Substitutions in a minibinder against an anti-sigma factor antagonist

A tyrosine sits on a helix of our target, with an arginine one turn before it and a glutamine one turn after. The protein is an anti-sigma factor antagonist from a candidate division KSB1 bacterium, and our binder is a 69-residue helical miniprotein. Every structure and outcome here comes from prediction, with nothing measured at the bench.

Target sequence: MQLIANTAEGITTLNLHGKLDSFTSNRLQEELLGLLVEGARKVIVDFSQVDYISSAGIRVFYVAAQRLEEISGRMVFCALPPHVKKIFDIVDMSSEFKIFATPGEAFRHLREEVS

Starting binder: DEESEEEVRELIKLLLVIIARLIRKGYSAEEIEEKLKRILRFGDFSEEEREYFRELLRRFRRAFRRRRQ

Predicted starting complex, target first:
Amino acid sequence: MQLIANTAEGITTLNLHGKLDSFTSNRLQEELLGLLVEGARKVIVDFSQVDYISSAGIRVFYVAAQRLEEISGRMVFCALPPHVKKIFDIVDMSSEFKIFATPGEAFRHLREEVS
Amino acid sequence: DEESEEEVRELIKLLLVIIARLIRKGYSAEEIEEKLKRILRFGDFSEEEREYFRELLRRFRRAFRRRRQ
């Protein structure tokens, strides 16, 4: 699993590649925490290249999204493959967090959001 | 066997995080129970995972019943 982060206009986009299992989820959690410590507050997570996500991977994003809300930030998700979207729907992440079809829609949403 | 136990552990951790958030957002115990039942019903879980999930539900119901009294 690889994570590539790019920031524009105060919005950080995370591009994930590969599988999110118990092992890779620990690394992801550490990287996400690092971004928050460095000041990231508006975060887009792009799932277009994600092959698989486990309960551990879901939990990492659930906790990170909630942490961002607590510090007046926002995490949103985009480009979920059908199998990932199904899991998000089942665990109720789709109703608790915002999901967009494309990173462009997610970016516009976060850019237009007022505090 | 050990992989299966780790998968169950991670599922339970996820469910506890979900429950905690729903409580914090003011969902009723009944609403939370219905959401958990939906997850169990529609999720793609092993029989071992389902058994631990059912035990979590039983414990949640006991706490809910106690609060109503």
């Amino acid at each position: 699993m690889q994570l590539i982060a790019n920031t524009a206009e105060g919005i950080t986009t995370l591009n994930l590649h590969g599988k999110l299992d118990s092992f890779t989820s620990n690394r992801l959690q550490e990287e996400l925490l690092g971004l928050l410590v460095e000041g990231a507050r508006k975060v887009i997570v792009d799932f277009s290249q994600v092959d698989y996500i486990s309960s551990a991977g879901i939990r990492v994003f659930y906790v990170a999204a909630q942490r961002l809300e607590e510090i007046s930030g926002r995490m949103v998700f985009c480009a979920l493959p059908p199998h990932v979207k199904k899991i998000f729907d089942i665990v109720d992440m789709s109703s608790e967090f915002k999901i967009f079809a494309t990173p462009g829609e997610a970016f516009r949403h976060l850019r237009e959001e007022v505090s | 066997d050990e992989e299966s136990e780790e998968e169950v552990r991670e599922l339970i951790k996820l469910l506890l995080v979900i429950i905690a958030r729903l409580i914090r957002k003011g969902y009723s115990a009944e609403e939370i129970e219905e959401k958990l039942k939906r997850i169990l019903r529609f999720g793609d879980f092993s029989e071992e995972e389902r058994e631990y999930f059912r035990e979590l539900l039983r414990r949640f119901r006991r706490a809910f019943r106690r609060r109503r009294q």

That tyrosine is Y62. At the start, the binder's first helix lays L14, V17, I18 and R21 along the target's helix, while K35 and I39, on the second helix, reach the target's I90, V91 and D92. Each trial makes substitutions in the binder and is compared with the parent sequence, the best design so far.

Trial 1. I18T+R24H ranks far worse. In the parent sequence, I18 packs against the target's Y62 and R24 hydrogen-bonds to its Q66, both from the first helix. The variant has no reliable pose. A small polar threonine may cover the ring poorly, but we cannot separate the two substitutions.

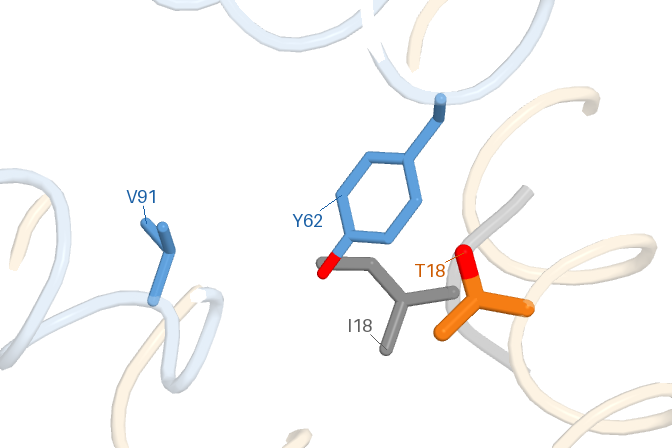
I18T near the target's Y62 and V91, with the old side chain gray, the new one orange and target residues blue. Throughout, dashed lines are the polar contacts of just the one model drawn; the description keeps to bonds found in a majority of the models.

Trial 2. With L14I+F42W, the design ranks far worse. L14 normally nestles against the target's S55, I58 and R59, while F42, on the second helix, only grazes its I90. No dependable complex emerges. Isoleucine branches closer to the backbone than leucine and may fit badly, though the bulky tryptophan could also be responsible.

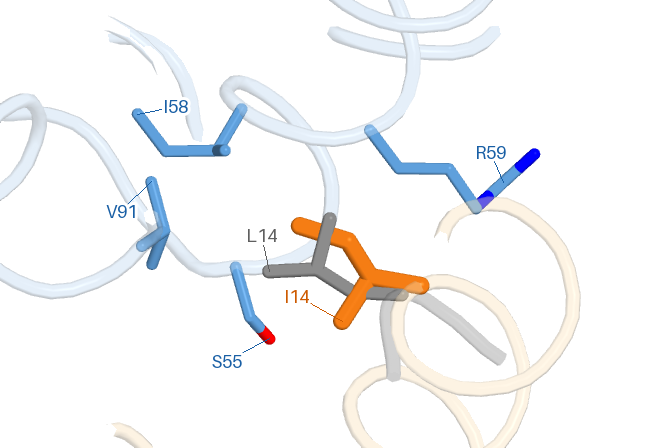
L14I beside the target's S55, I58, R59 and V91.

Trial 3. E6R+E10D+L22K ranks better and becomes the parent sequence. All three lie on the first helix. R6 rests on the target's S22 and F23, where glutamate hardly made contact. The shorter D10 trades a salt bridge with the target's R59 for a hydrogen bond to S22. K22 forms salt bridges with the target's D92 and E96, so matching this acidic patch plausibly contributes.

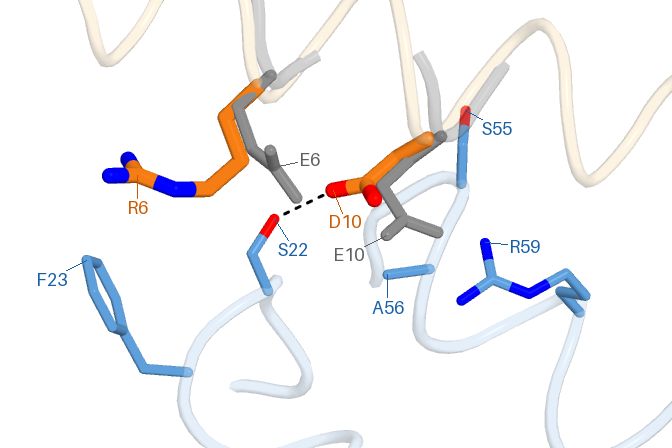
E10D and E6R with the target's S22, F23, S55, A56 and R59.

Trial 4. K13G+R21Y+K35F ranks far worse. Glycine removes a positive charge near the target's R59, along with most of that contact. Y21 still lies against the target's Y62 but gives up arginine's salt bridges to E69 and E96. F35 touches the target's V91 and D92 but cannot pair with the aspartate's charge.

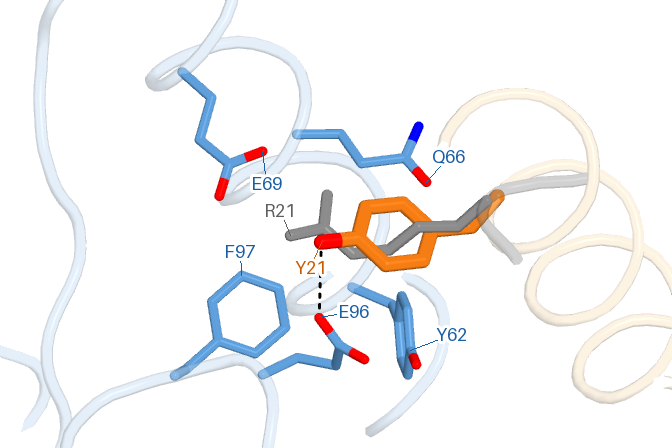
R21Y among the target's Y62, Q66, E69, E96 and F97.

Trial 5. K13G+R21Y ranks about the same, so the parent sequence stays. Y21 contacts the target's Y62, Q66, E96 and F97 and hydrogen-bonds to E69, which also gains a salt bridge from the binder's K25. Only K35F separates this trial from the previous one, so it accounts for that drop, probably through the lost charge pair with D92.

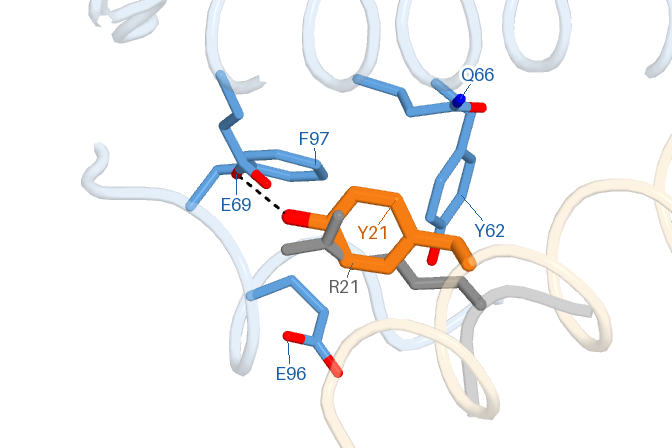
R21Y with the target's Y62, Q66, E69, E96 and F97.

Trial 6. D10Q+K22V+R38V ranks far worse, and the binder cannot be placed with confidence. In the parent sequence, D10 hydrogen-bonds to the target's S22, while K22 and the second helix's R38 both pair with its D92. Valines offer no charge, and stripping two partners from that aspartate is a likely cost.

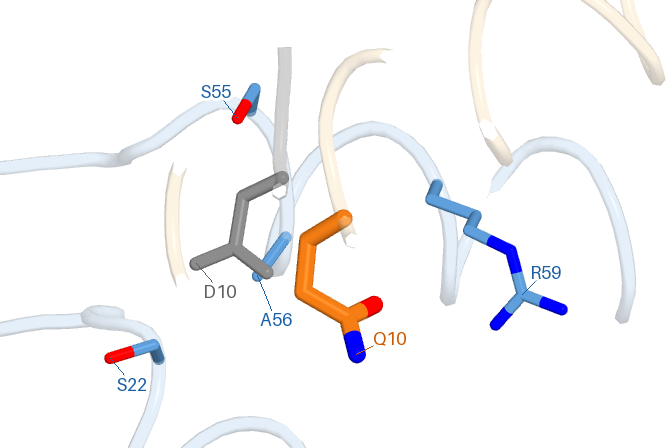
D10Q near the target's S22, S55, A56 and R59.

Trial 7. For D10N+L11F+V17A, the ranking is far worse. N10 stays on the target's A56 but loses the bond to S22, and F11, like the leucine before it, merely brushes S55. A17 gives up most of valine's packing on the target's R59, Y62 and V63. Several contacts fade together, so no single substitution takes the blame.

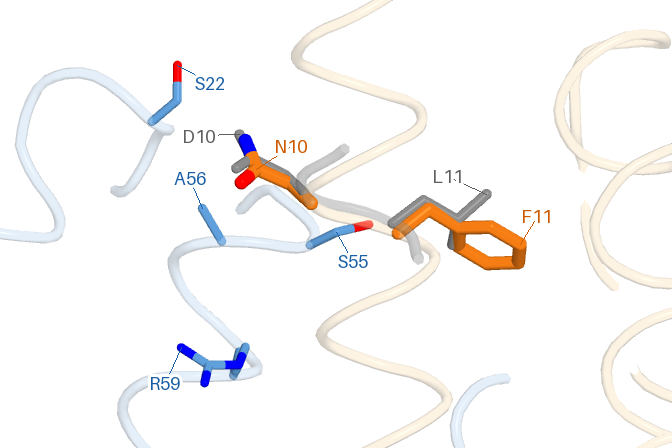
D10N and L11F by the target's S22, S55, A56 and R59.

Trial 8. L14E+Y27F+I39R ranks far worse, with no trustworthy pose. Charges replace L14, which lay against the target's I58, and I39, which lay against its I90 and V91. Burying a charge on such nonpolar surfaces is usually costly. In the binder's loop, F27 also lacks the hydroxyl that bonded to the target's E96.

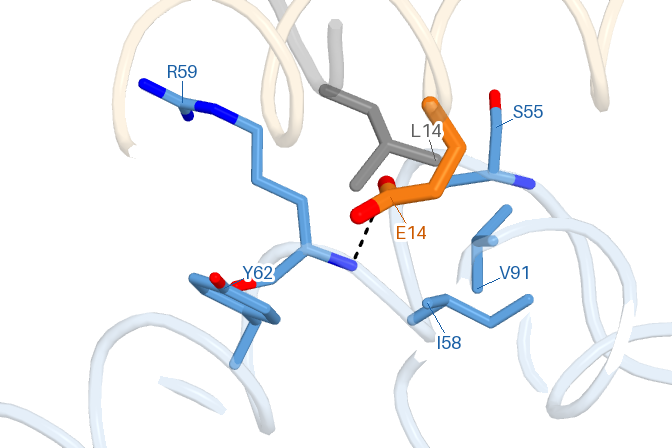
L14E with the target's S55, I58, R59, Y62 and V91.

Trial 9. L11F+R24E+R38W ranks worse. F11 now packs against the target's S55, and E24 keeps a hydrogen bond to its Q66. The clearest loss is at binder position 38. Arginine bonded to the backbone of the target's D89 and I90 and paired with D92, whereas tryptophan only skims I90.

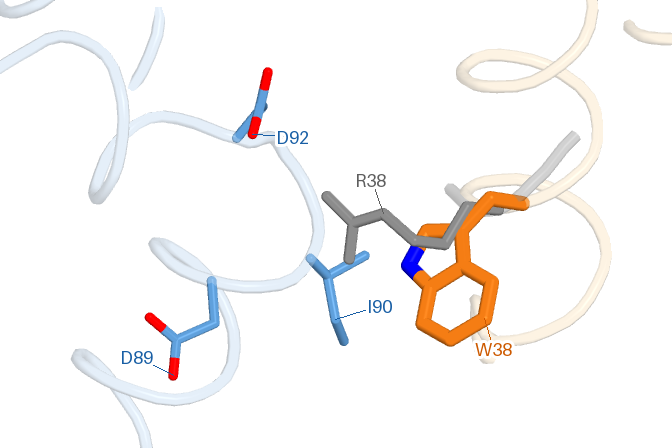
R38W beside the target's D89, I90 and D92.

Trial 10. The combination V17L+R21F+R38Y also ranks worse. L17 keeps the target's R59 and Y62 but loses V63. F21 retains packing on the target's Y62 and F97 without arginine's polar bonds, and Y38 holds only the contact with I90. The rings seem not to repay the hydrogen bonds and salt bridges they displace.

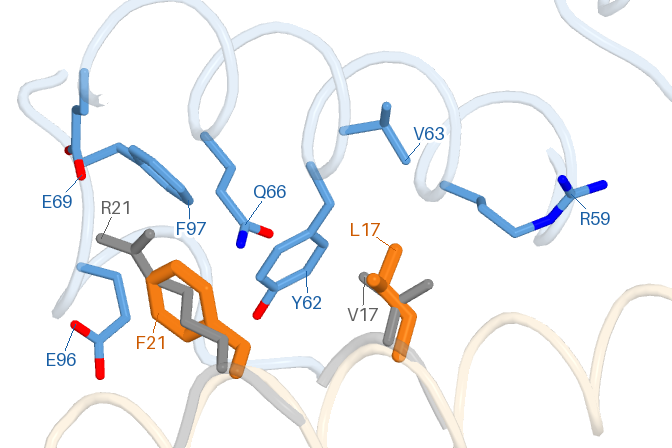
R21F and V17L with the target's R59, Y62, V63, Q66, E69, E96 and F97.

Trial 11. L14Q+R24K+R38T ranks far worse and yields no convincing complex. Glutamine puts a polar amide where leucine met the target's I58, and threonine is probably too short for R38's bonds around D92. Lysine keeps the charge of R24, which bonded to the target's Q66, so it looks the mildest of the three.

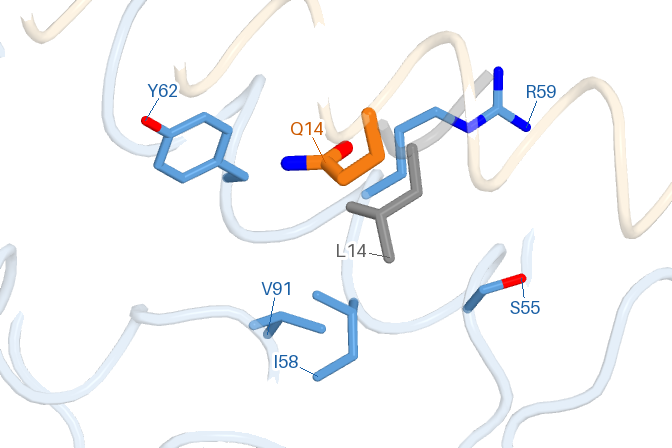
L14Q near the target's S55, I58, R59, Y62 and V91.

Trial 12. R6A+L14Y ranks far worse, and the binder shifts position. A6 loses hold of the target's S22 and F23. Y14 leaves the target's S55 and I58 for Y62 and a hydrogen bond to the backbone of V91, while still touching R59. The ring may simply not fit leucine's space.

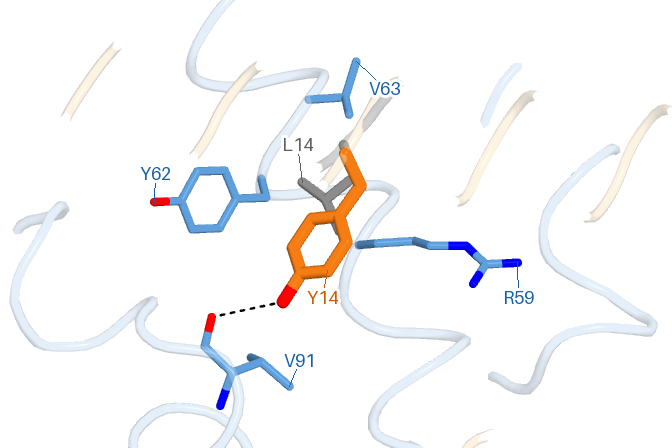
L14Y with the target's R59, Y62, V63 and V91, the old binder laid onto the new pose.

Trial 13. With R6I+R21H+R24Q, the design ranks worse. I6 hardly reaches the target's S22, and Q24 loses the hydrogen bond to its Q66. H21 stays against the target's Y62 but drops F97 and both salt bridges. Each replacement is shorter than arginine, which may explain the thinner contact.

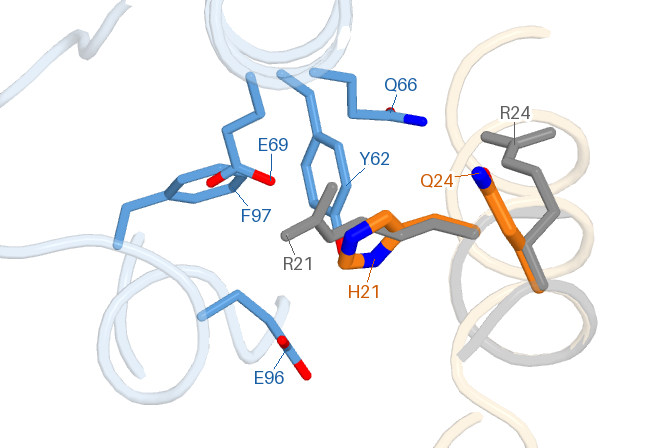
R21H and R24Q among the target's Y62, Q66, E69, E96 and F97.

Trial 14. L14Y+R24H+G43V ranks far worse, leaving the pose uncertain. Besides disturbing the contacts of L14 and R24 with the target's helix, it adds bulk at a loop glycine that grazed the target's I90. Every replacement of L14 has accompanied a large drop, although none comes alone.

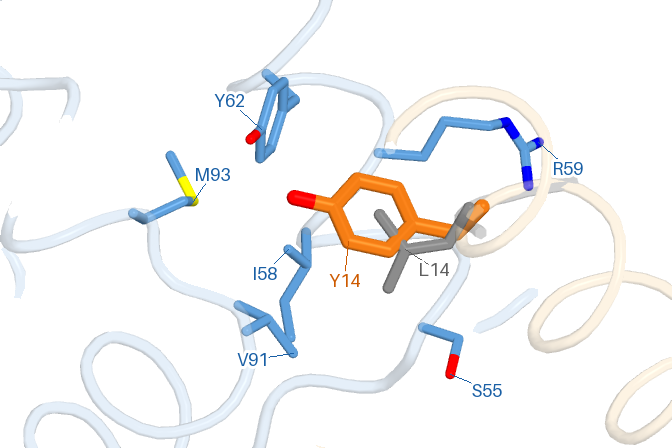
L14Y with the target's S55, I58, R59, Y62, V91 and M93, the variant laid onto the earlier design's pose.

Trial 15. R6F+R21V+I39L ranks far worse, again without a reliable pose. R6 had rested on the target's S22 and F23, and I39 on its I90 and V91. My main suspect is V21, which seems too short to span the target's Y62, E69 and F97 as arginine does.

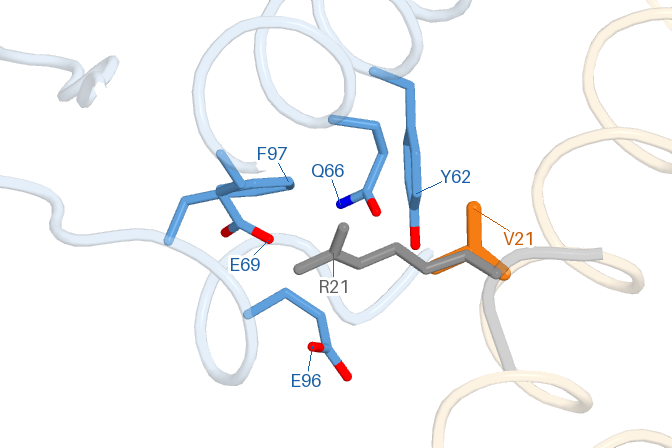
R21V near the target's Y62, Q66, E69, E96 and F97.

Trial 16. A20R+R21Y+R24L ranks better, giving us a new parent sequence. On the first helix, R20 hydrogen-bonds to the target's Q66, where alanine had no steady contact. L24 exchanges arginine's bond to Q66 for packing on Q66 and E69. Y21 spreads over the target's Y62, A65, Q66, E96 and F97, and the binder's K25 picks up the salt bridge to E69. The polar jobs appear to pass to neighbors while the packing broadens.

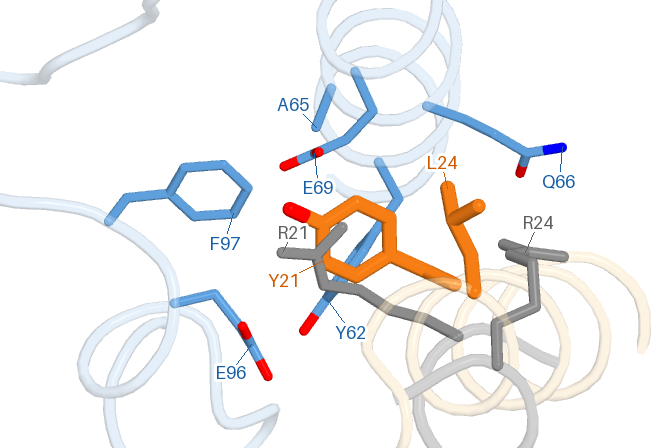
R21Y and R24L with the target's Y62, A65, Q66, E69, E96 and F97.

Trial 17. R20T+K25Y ranks far worse, and no pose is dependable. These are the very neighbors that took over the bonds to the target's Q66 and E69. Threonine lacks arginine's reach and tyrosine lacks lysine's charge, so either loss could matter.

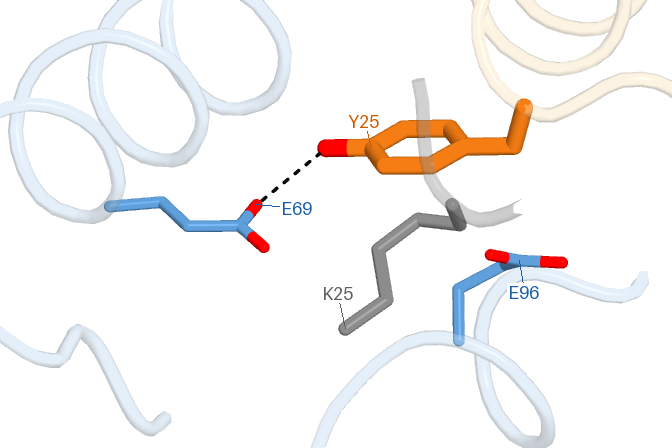
K25Y beside the target's E69 and E96.

Trial 18. V17A+F42K ranks better and is carried forward. A17 keeps the target's R59, gives up Y62 and V63, and hydrogen-bonds through its backbone to Q66. K42 packs against the target's I90, which phenylalanine only grazed. Alanine may let the helix settle closer, but it also appears in the large drop of trial 7, so any benefit may depend on its surroundings or come from K42.

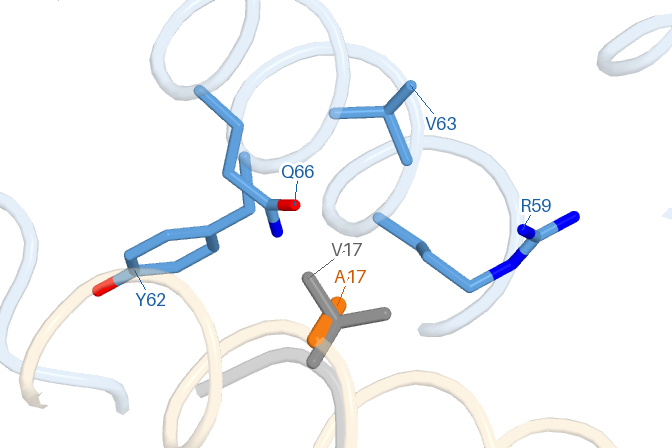
V17A with the target's R59, Y62, V63 and Q66.

Trial 19. D1S+K35F+R66A ranks worse. Binder positions 1 and 66, at the tip and on the third helix, have no steady target contact before or after. F35 lies against the target's V91 and D92, but the salt bridges from both K35 and K22 to D92 vanish. As in trial 4, the aspartate appears to prefer a charged partner.

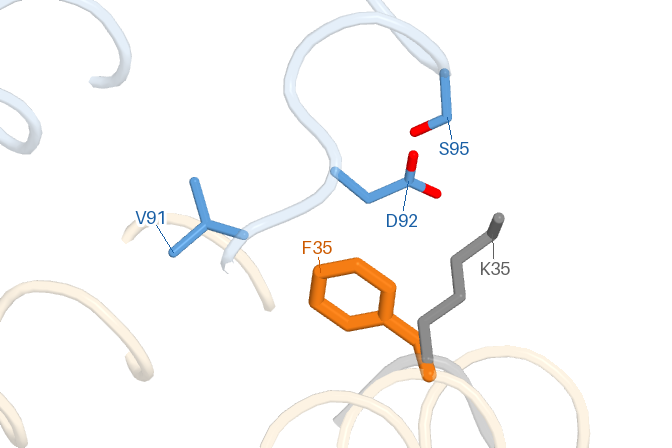
K35F near the target's V91, D92 and S95.

The best design overall is that of trial 18, carrying E6R+E10D+V17A+A20R+R21Y+L22K+R24L+F42K. It ranks far better than the start, and its interface is predicted with confidence.

Final binder: DEESEREVRDLIKLLLAIIRYKILKGYSAEEIEEKLKRILRKGDFSEEEREYFRELLRRFRRAFRRRRQ

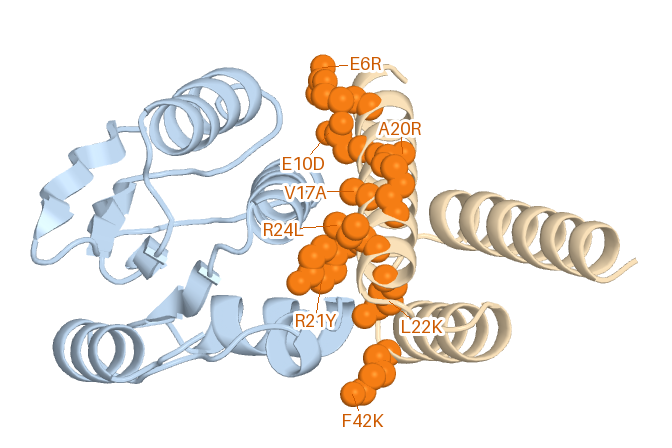
The final complex, target pale blue and binder pale orange, with side chains that differ from the start as orange spheres.

So what does this target want? The predictions favor a nonpolar center, with the binder's L14 against the target's S55, I58, R59 and Y62, I18 on Y62, and I39 on V91. Next to it they favor tyrosine at binder position 21, with R20 and L24 flanking the target's Q66 and, in that setting, a small A17.

Around the center, they favor positive charge facing the target's acids: K22 and K35 for D92, K22 also for E96, and K25 for E69. The binder's Y27 adds a hydrogen bond to E96, while R6, D10 and K42 cover the edges at the target's S22, A56 and I90.

They argue against replacing L14, putting polar or charged groups in the center, shortening position 21 to valine or histidine, and trading K35 or R38 for aromatic rings. Most of these lessons rest on grouped substitutions, and all await experiment.